# Mutations at the interface of a nanobody designed against HxsD

The site on HxsD, a His-Xaa-Ser system protein from Xanthomonadales, posed a problem of mixed chemistry. A binder had to pair with the polar backbone of an exposed strand, accommodate acidic and basic side chains, and cover scattered hydrophobic ones. All structures and binding outcomes described here came from a prediction model, and none was measured in an assay.

Target sequence: MAPIRLSMDAGFFSAEVIARTAHRYTDHFFVELTSSDDVHVVTLTPKRDEVDSTSIEGRFRNDALDERLRERIRAETADLQVSLVQSALRQAMPTGPES

Starting nanobody (VHH, 118 residues): EVQLQASGGGLVQPGGSLRLSCAASGITVSSALMSWYRQAPGKQREVVATITKRGTPHYQDSVEGRFTISRDMAKNTVYLQMNSLKPEDTAVYFCNAQDYGPYPSEYWGQGTQVTVSS

The two are predicted to dock like this:
């Protein structure tokens, strides 16, 4: 079965997003990623001839958008998580733990 | 409305050349990742060349050195110059645009047939 190749904008999609997206496909596809500053090229090769490759290009693009949203949410909440841990540590520090 | 019009396909002998054009309207080619894909009979569609927003070209290994992607900002058009054509280059060629502004969007043009036969 011939491979499916697609380009993804590297300014919009981080390499981590593309890698997380591609991981979803490793059960049925051999995955090759080539990344540069400007573009990620993804190659999906079916592991077996009976693997359904229909609509894989579109599904990959949609999954990448989902992974990007997840990445952005993690980044946007990171400072809050740090602040909550620091506040909890300050409250716990003065004399050791109480129950 | 975004439209991508691909043209320039045709029948050519092995070793010949063709230039494909993708005229864009509704987007600016310098604000999008612009690509040419091809789909041979019985195969999945695959990217053959990409030009980034900065103008950096990228090619599939099988066409590097033979194909050149470029763009004309004044005509808002992306080109694929195909030289040293081989029978395995026979496919329908599609123009693609990825425009990830405030609303991420992907657009496809109509295909243009390229046939390389002796």

Residues were numbered sequentially along each chain, not by an antibody scheme. In the starting model, the nanobody framework lay along target Arg5, Leu6 and Ser7. CDR1 and CDR2 met target Asp9, Asp38 and Val39, while CDR3 reached Phe12, Phe13 and a helix bearing Arg61 and Leu65. Each variant carried one mutation in the nanobody and was compared with the template, the best design up to that point.

## 1. S35A

Ser35 in CDR1, which only grazed target Ser7, was replaced by alanine. The mutation was expected to hurt binding, and the template was kept. No reliable pose emerged. The slight original contact did not explain this, although the hydroxyl may have suited its polar neighbor better than a methyl group.

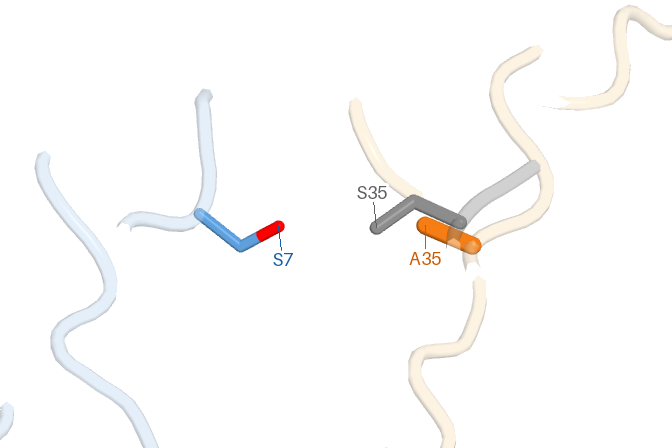
S35A beside target Ser7, with the old side chain in gray, the new one in orange and target residues in blue. Each close-up shows one of several predicted models, with close polar atoms joined by dashes; only those that persist from model to model count as bonds in the text.

## 2. L33G

Leu33 in CDR1 rested against target Asp9 and Val39. Changing it to glycine was expected to hurt badly, and the variant was dropped. The model could not place it with confidence. Removing the side chain probably left a gap between the two target residues and loosened the loop.

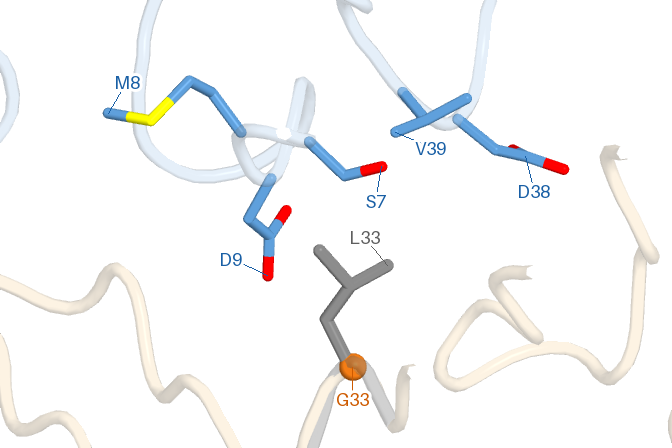
L33G laid onto the template pose, with target Ser7, Met8, Asp9, Asp38 and Val39.

## 3. P104R

Arginine replaced Pro104 in CDR3, which lay against target Leu65. Predicted binding was essentially unchanged, so proline stayed. Arg104 touched both Phe12 and Leu65 but brought its positive charge near target Arg61, and any gain in packing may have been offset by repulsion.

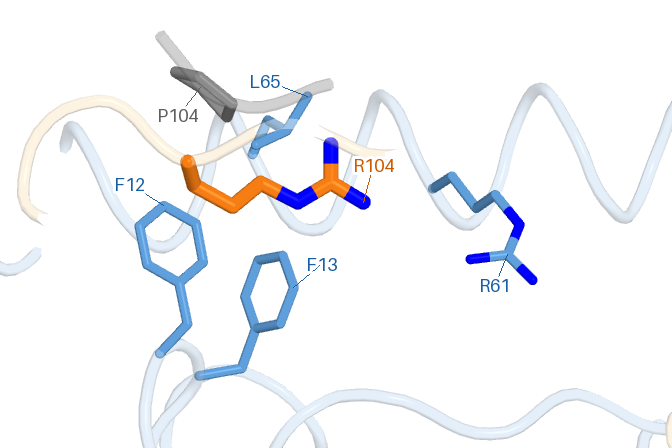
P104R with target Phe12, Phe13, Arg61 and Leu65.

## 4. Q98P

Gln98 in CDR3, hydrogen-bonded to the target backbone at Ser7 and Asp9, became proline. This was expected to hurt severely and was not retained. The complex had no dependable pose. Proline could not supply the side-chain hydrogen bonds, and its ring may also have distorted the base of CDR3.

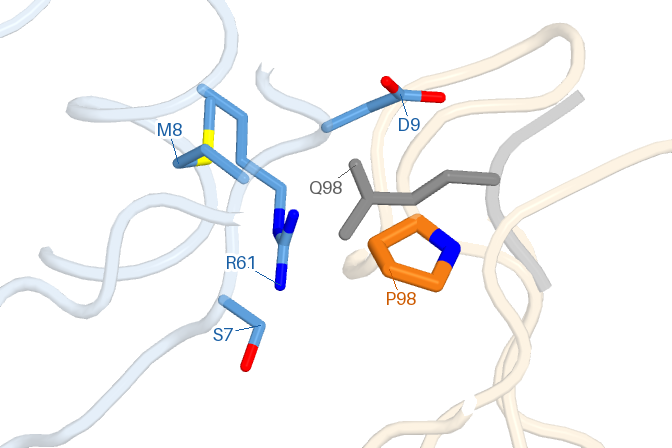
Q98P laid onto the template pose, with target Ser7, Met8, Asp9 and Arg61.

## 5. T52S

Thr52 in CDR2 packed against target Asp38, and the mutation to serine removed its methyl group. The change was expected to help, and this variant became the template. Ser52 kept the contact and added a hydrogen bond to Asp38, perhaps because the smaller side chain could turn its hydroxyl toward the carboxylate. Nearby, target Val39 gained a contact with binder Thr50 and lost one with Leu33.

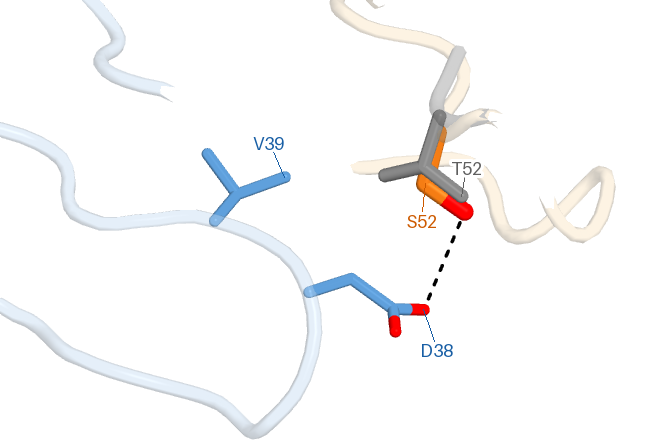
T52S with target Asp38 and Val39.

## 6. S52D

Ser52, now hydrogen-bonded to target Asp38 and packed against it, was changed to aspartate. The prediction was that this would hurt greatly, and serine was kept. No confident pose was found. A hydrogen-bond donor had given way to a negative charge facing another carboxylate, making repulsion the likely cause.

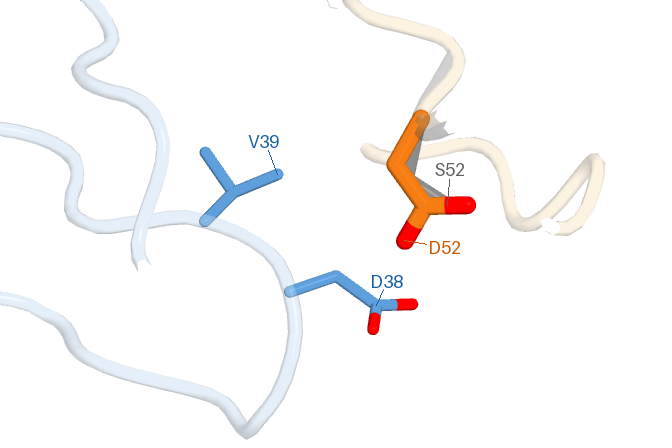
S52D laid onto the template pose, with target Asp38 and Val39.

## 7. T56S

Thr56 in CDR2 also formed a hydrogen bond with target Asp38. Serine here was expected to make little difference, and the template stood. Ser56 preserved the bond and packed against Asp38, while binder Pro104 lost a contact with target Phe12. Either hydroxyl residue appeared adequate.

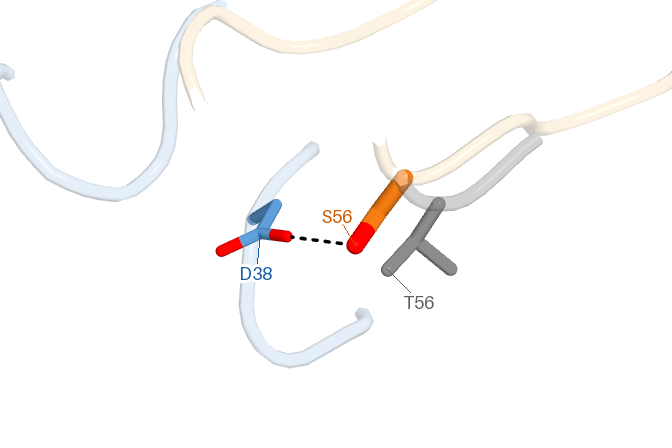
T56S with target Asp38.

## 8. L33I

In the template, Leu33 contacted target Met8 and Asp9. Its isomer isoleucine was expected to hurt substantially and was set aside. The model gave no trustworthy pose. Since size and hydrophobicity were conserved, shape was the probable cause: isoleucine branches next to the backbone, where space may have been limited.

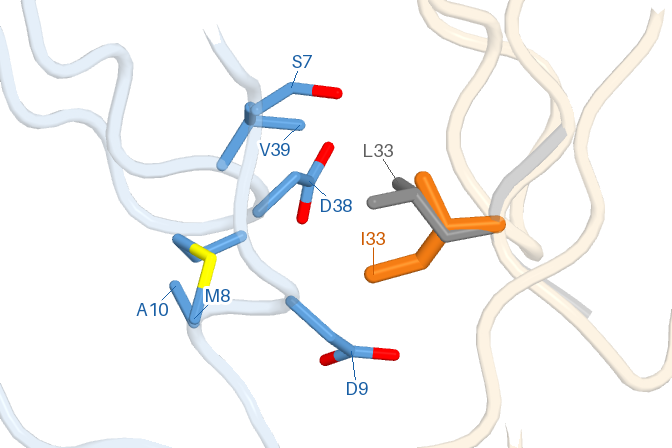
L33I laid onto the template pose, with target Ser7, Met8, Asp9, Ala10, Asp38 and Val39.

## 9. S35L

Leucine replaced Ser35, which in this template was hydrogen-bonded to target Ser7. A large loss of binding was predicted, so serine remained. The variant could not be positioned reliably. Like alanine, leucine lacked the hydroxyl, and its bulk probably crowded the target strand as well.

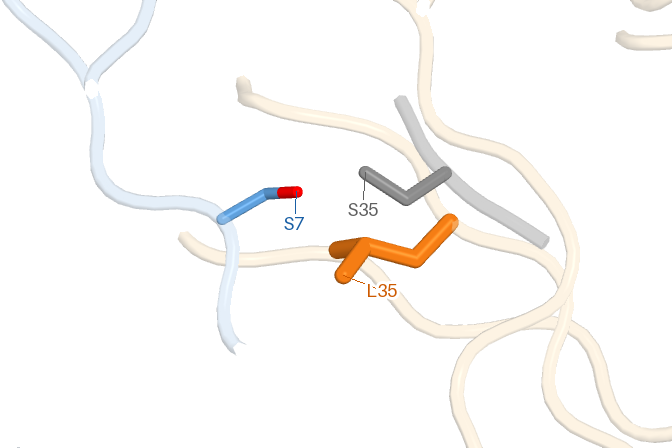
S35L with target Ser7.

## 10. P104E

Pro104, by now lying against both Phe12 and Leu65 of the target, was mutated to glutamate. This was expected neither to help nor to hurt, and it was not adopted. Glu104 made no persistent contact with the target, suggesting that the proline's packing had contributed little.

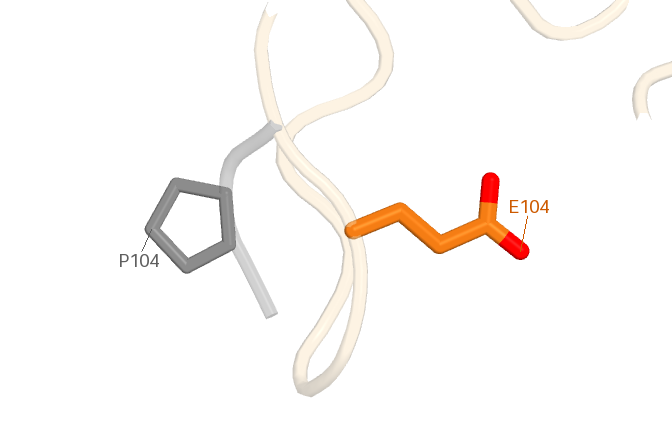
P104E, with the template laid onto the new pose and no target residue near enough to be drawn.

## 11. P104Y

Tyrosine was placed at the same position, where proline touched target Phe12 and Leu65. Predicted binding barely moved, and the template was unchanged. Tyr104 contacted Phe12, Phe13 and Leu65. At target Asp9, binder Tyr100 gained a hydrogen bond to the backbone while Lys53 lost its salt bridge. With basic, acidic and aromatic replacements all neutral, position 104 appeared to lie at a tolerant edge of the interface.

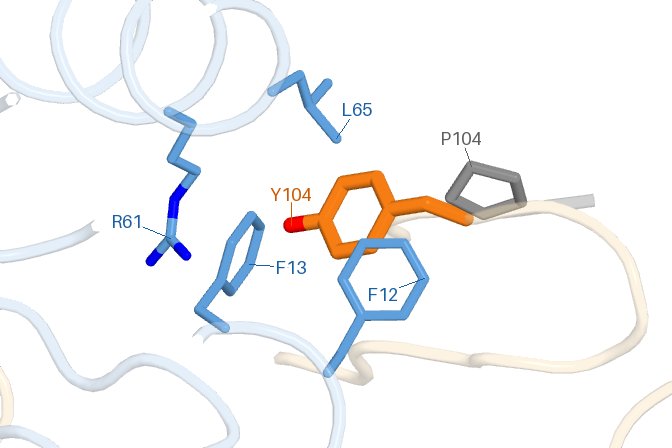
P104Y with target Phe12, Phe13, Arg61 and Leu65.

## 12. R54V

Arg54 in CDR2 formed a salt bridge with target Asp38. Its replacement by valine was expected to have no appreciable effect, and arginine was retained. Val54 scarcely reached Asp38. The salt bridge thus seemed dispensable, possibly because binder Ser52 and Thr56 already supplied partners for that carboxylate.

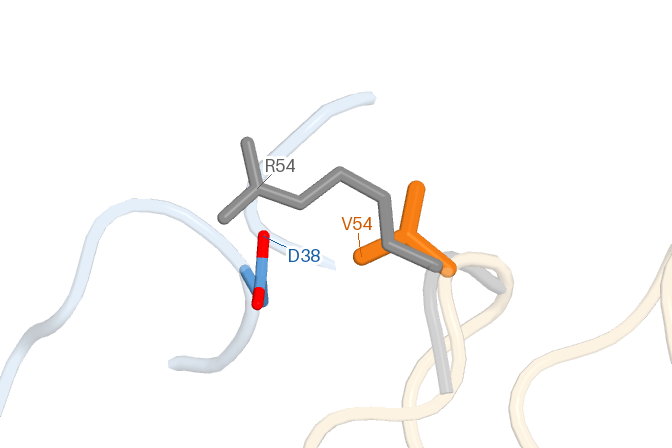
R54V with target Asp38.

## 13. Y100E

Tyr100 in CDR3, which packed against target Asp9, Phe12 and Phe13, became glutamate. This mutation was expected to help and was carried into the template. Glu100 still touched Asp9 and Phe12, gave up Phe13, and formed a salt bridge with target Arg61. The new charge pair probably outweighed the lost aromatic packing. It came with two other losses: the hydrogen bond from binder Tyr37 to Arg61, and the contact of binder Trp108 with target Glu57.

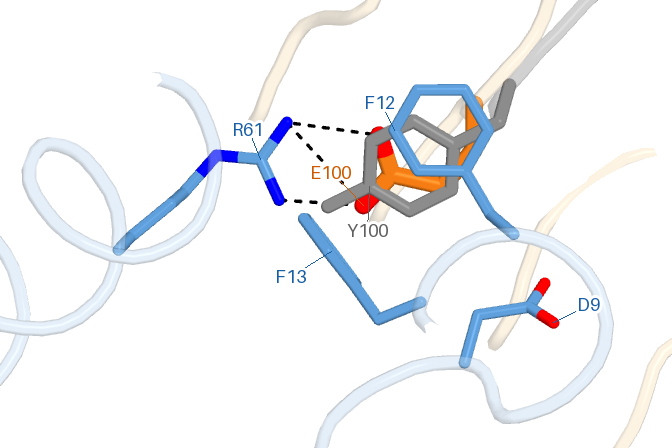
Y100E with target Asp9, Phe12, Phe13 and Arg61.

## 14. H58F

Phenylalanine replaced His58 in CDR2, which rested on target Val39. The exchange was expected to hurt, and histidine was kept. Phe58 touched target Ser36 and Asp38 as well as Val39, so a wider contact did not mean a better one. A nonpolar ring may have shielded those polar side chains from water without offering hydrogen bonds in return.

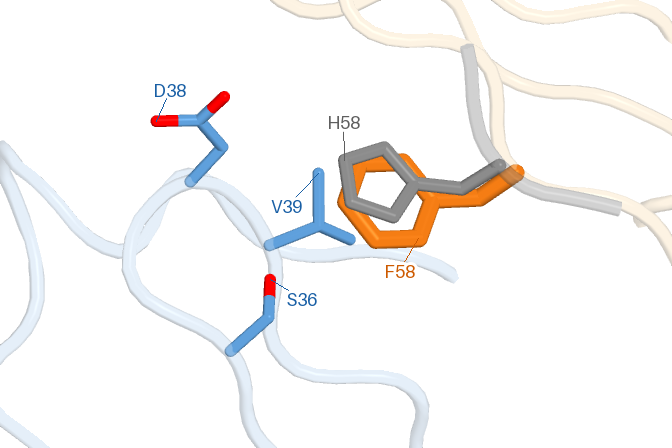
H58F with target Ser36, Asp38 and Val39.

## 15. L33F

Leu33, at this stage in contact with target Ser7, Met8 and Asp9, was changed to phenylalanine. The model indicated that this would help, and the variant became the template. Phe33 kept those contacts and also reached Val39. Its flat ring plausibly filled space that glycine left empty, without the early branching of isoleucine.

The framework contacts shifted too. Binder Gln44 gained target Ala2 and Pro3 but left Ser53, and binder Lys43 lost Ala2. Binder Arg45 traded its salt bridge with target Glu57 for a backbone-to-backbone hydrogen bond with Arg5.

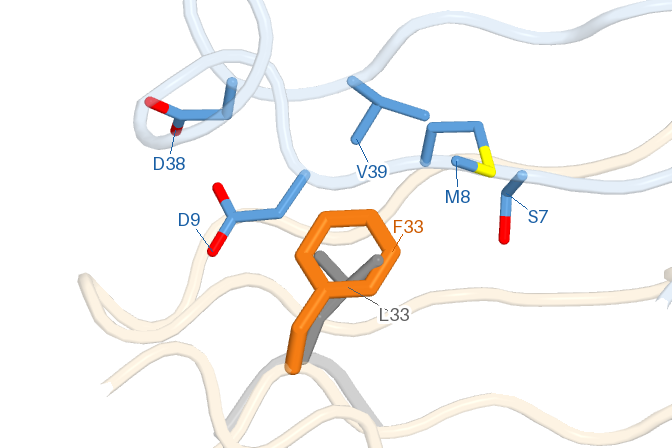
L33F with target Ser7, Met8, Asp9, Asp38 and Val39.

## 16. S105T

Ser105 in CDR3, in marginal contact with target Arg61, became threonine. The expected effect was negligible, and serine stayed. Thr105 likewise only brushed Arg61, so the added methyl apparently found little to engage.

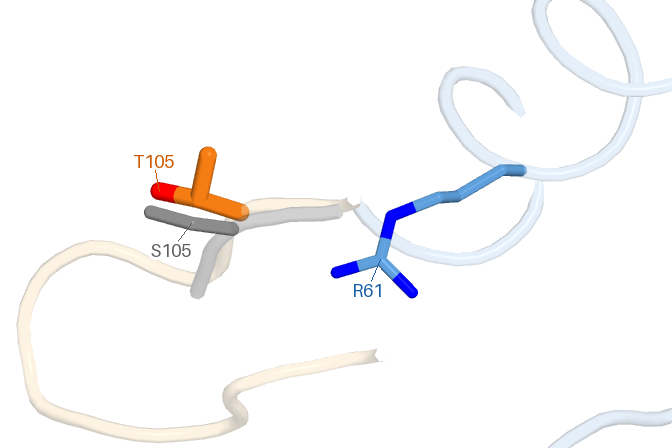
S105T with target Arg61.

## 17. S35D

Aspartate was substituted for Ser35, the hydrogen-bond partner of target Ser7. It was expected to hurt considerably and was discarded. No credible pose was obtained. Although aspartate can accept hydrogen bonds, its size and charge probably fitted poorly here. Together with the alanine and leucine results, this pointed to a need for a small, neutral hydroxyl residue.

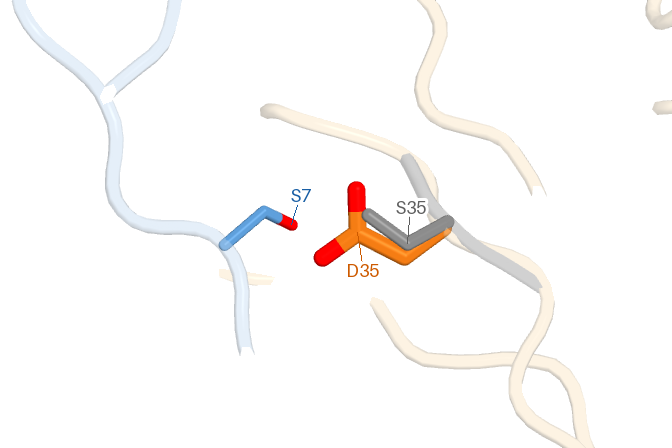
S35D laid onto the template pose, with target Ser7.

## 18. T50N

Thr50 in CDR2, also hydrogen-bonded to target Ser7, was mutated to asparagine. Binding was predicted to suffer greatly, and threonine was retained. Asn50 still bonded to Ser7. Elsewhere, binder Thr56 gained packing on target Asp38 and Gln44 lost target Pro3. These small shifts did not account for the size of the effect, though the larger amide may have been an awkward fit.

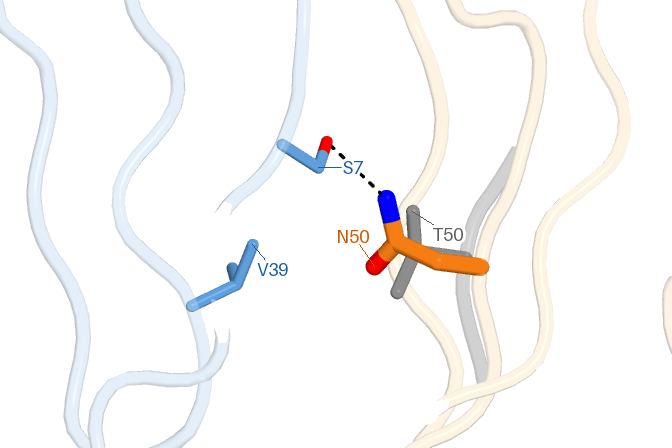
T50N with target Ser7 and Val39.

## The final design and what the target favored

The best design was variant 15, which combined T52S, Y100E and L33F. Its interface was modelled with confidence, and its predicted binding was far better than that of the starting nanobody.

Final sequence: EVQLQASGGGLVQPGGSLRLSCAASGITVSSAFMSWYRQAPGKQREVVATISKRGTPHYQDSVEGRFTISRDMAKNTVYLQMNSLKPEDTAVYFCNAQDEGPYPSEYWGQGTQVTVSS

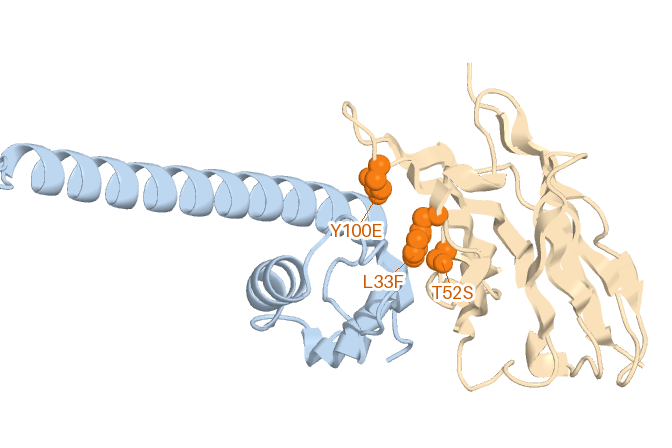
The final complex, with the target in pale blue, the binder in pale orange and the side chains that differ from the start as orange spheres.

The predictions favored a close, polar fit along the target strand. Binder Ser35 and Thr50 bonded to target Ser7, and Gln98 to its backbone, and every replacement tried at these positions was expected to hurt. Framework residues Tyr37, Arg45 and Val47 added hydrogen bonds to the strand's backbone, and Glu46 paired with target Arg5, although none of these was varied.

Around that core, the predictions favored an aromatic ring at binder position 33 to span the strand and target Val39, a small hydroxyl at 52 for target Asp38, and a carboxylate at 100 for target Arg61. Positions 54, 56, 104 and 105 tolerated the changes tried but gained nothing from them. The choices to avoid were glycine or isoleucine at 33, a nonpolar or charged residue at 35, asparagine at 50, an acid at 52, phenylalanine at 58 and proline at 98.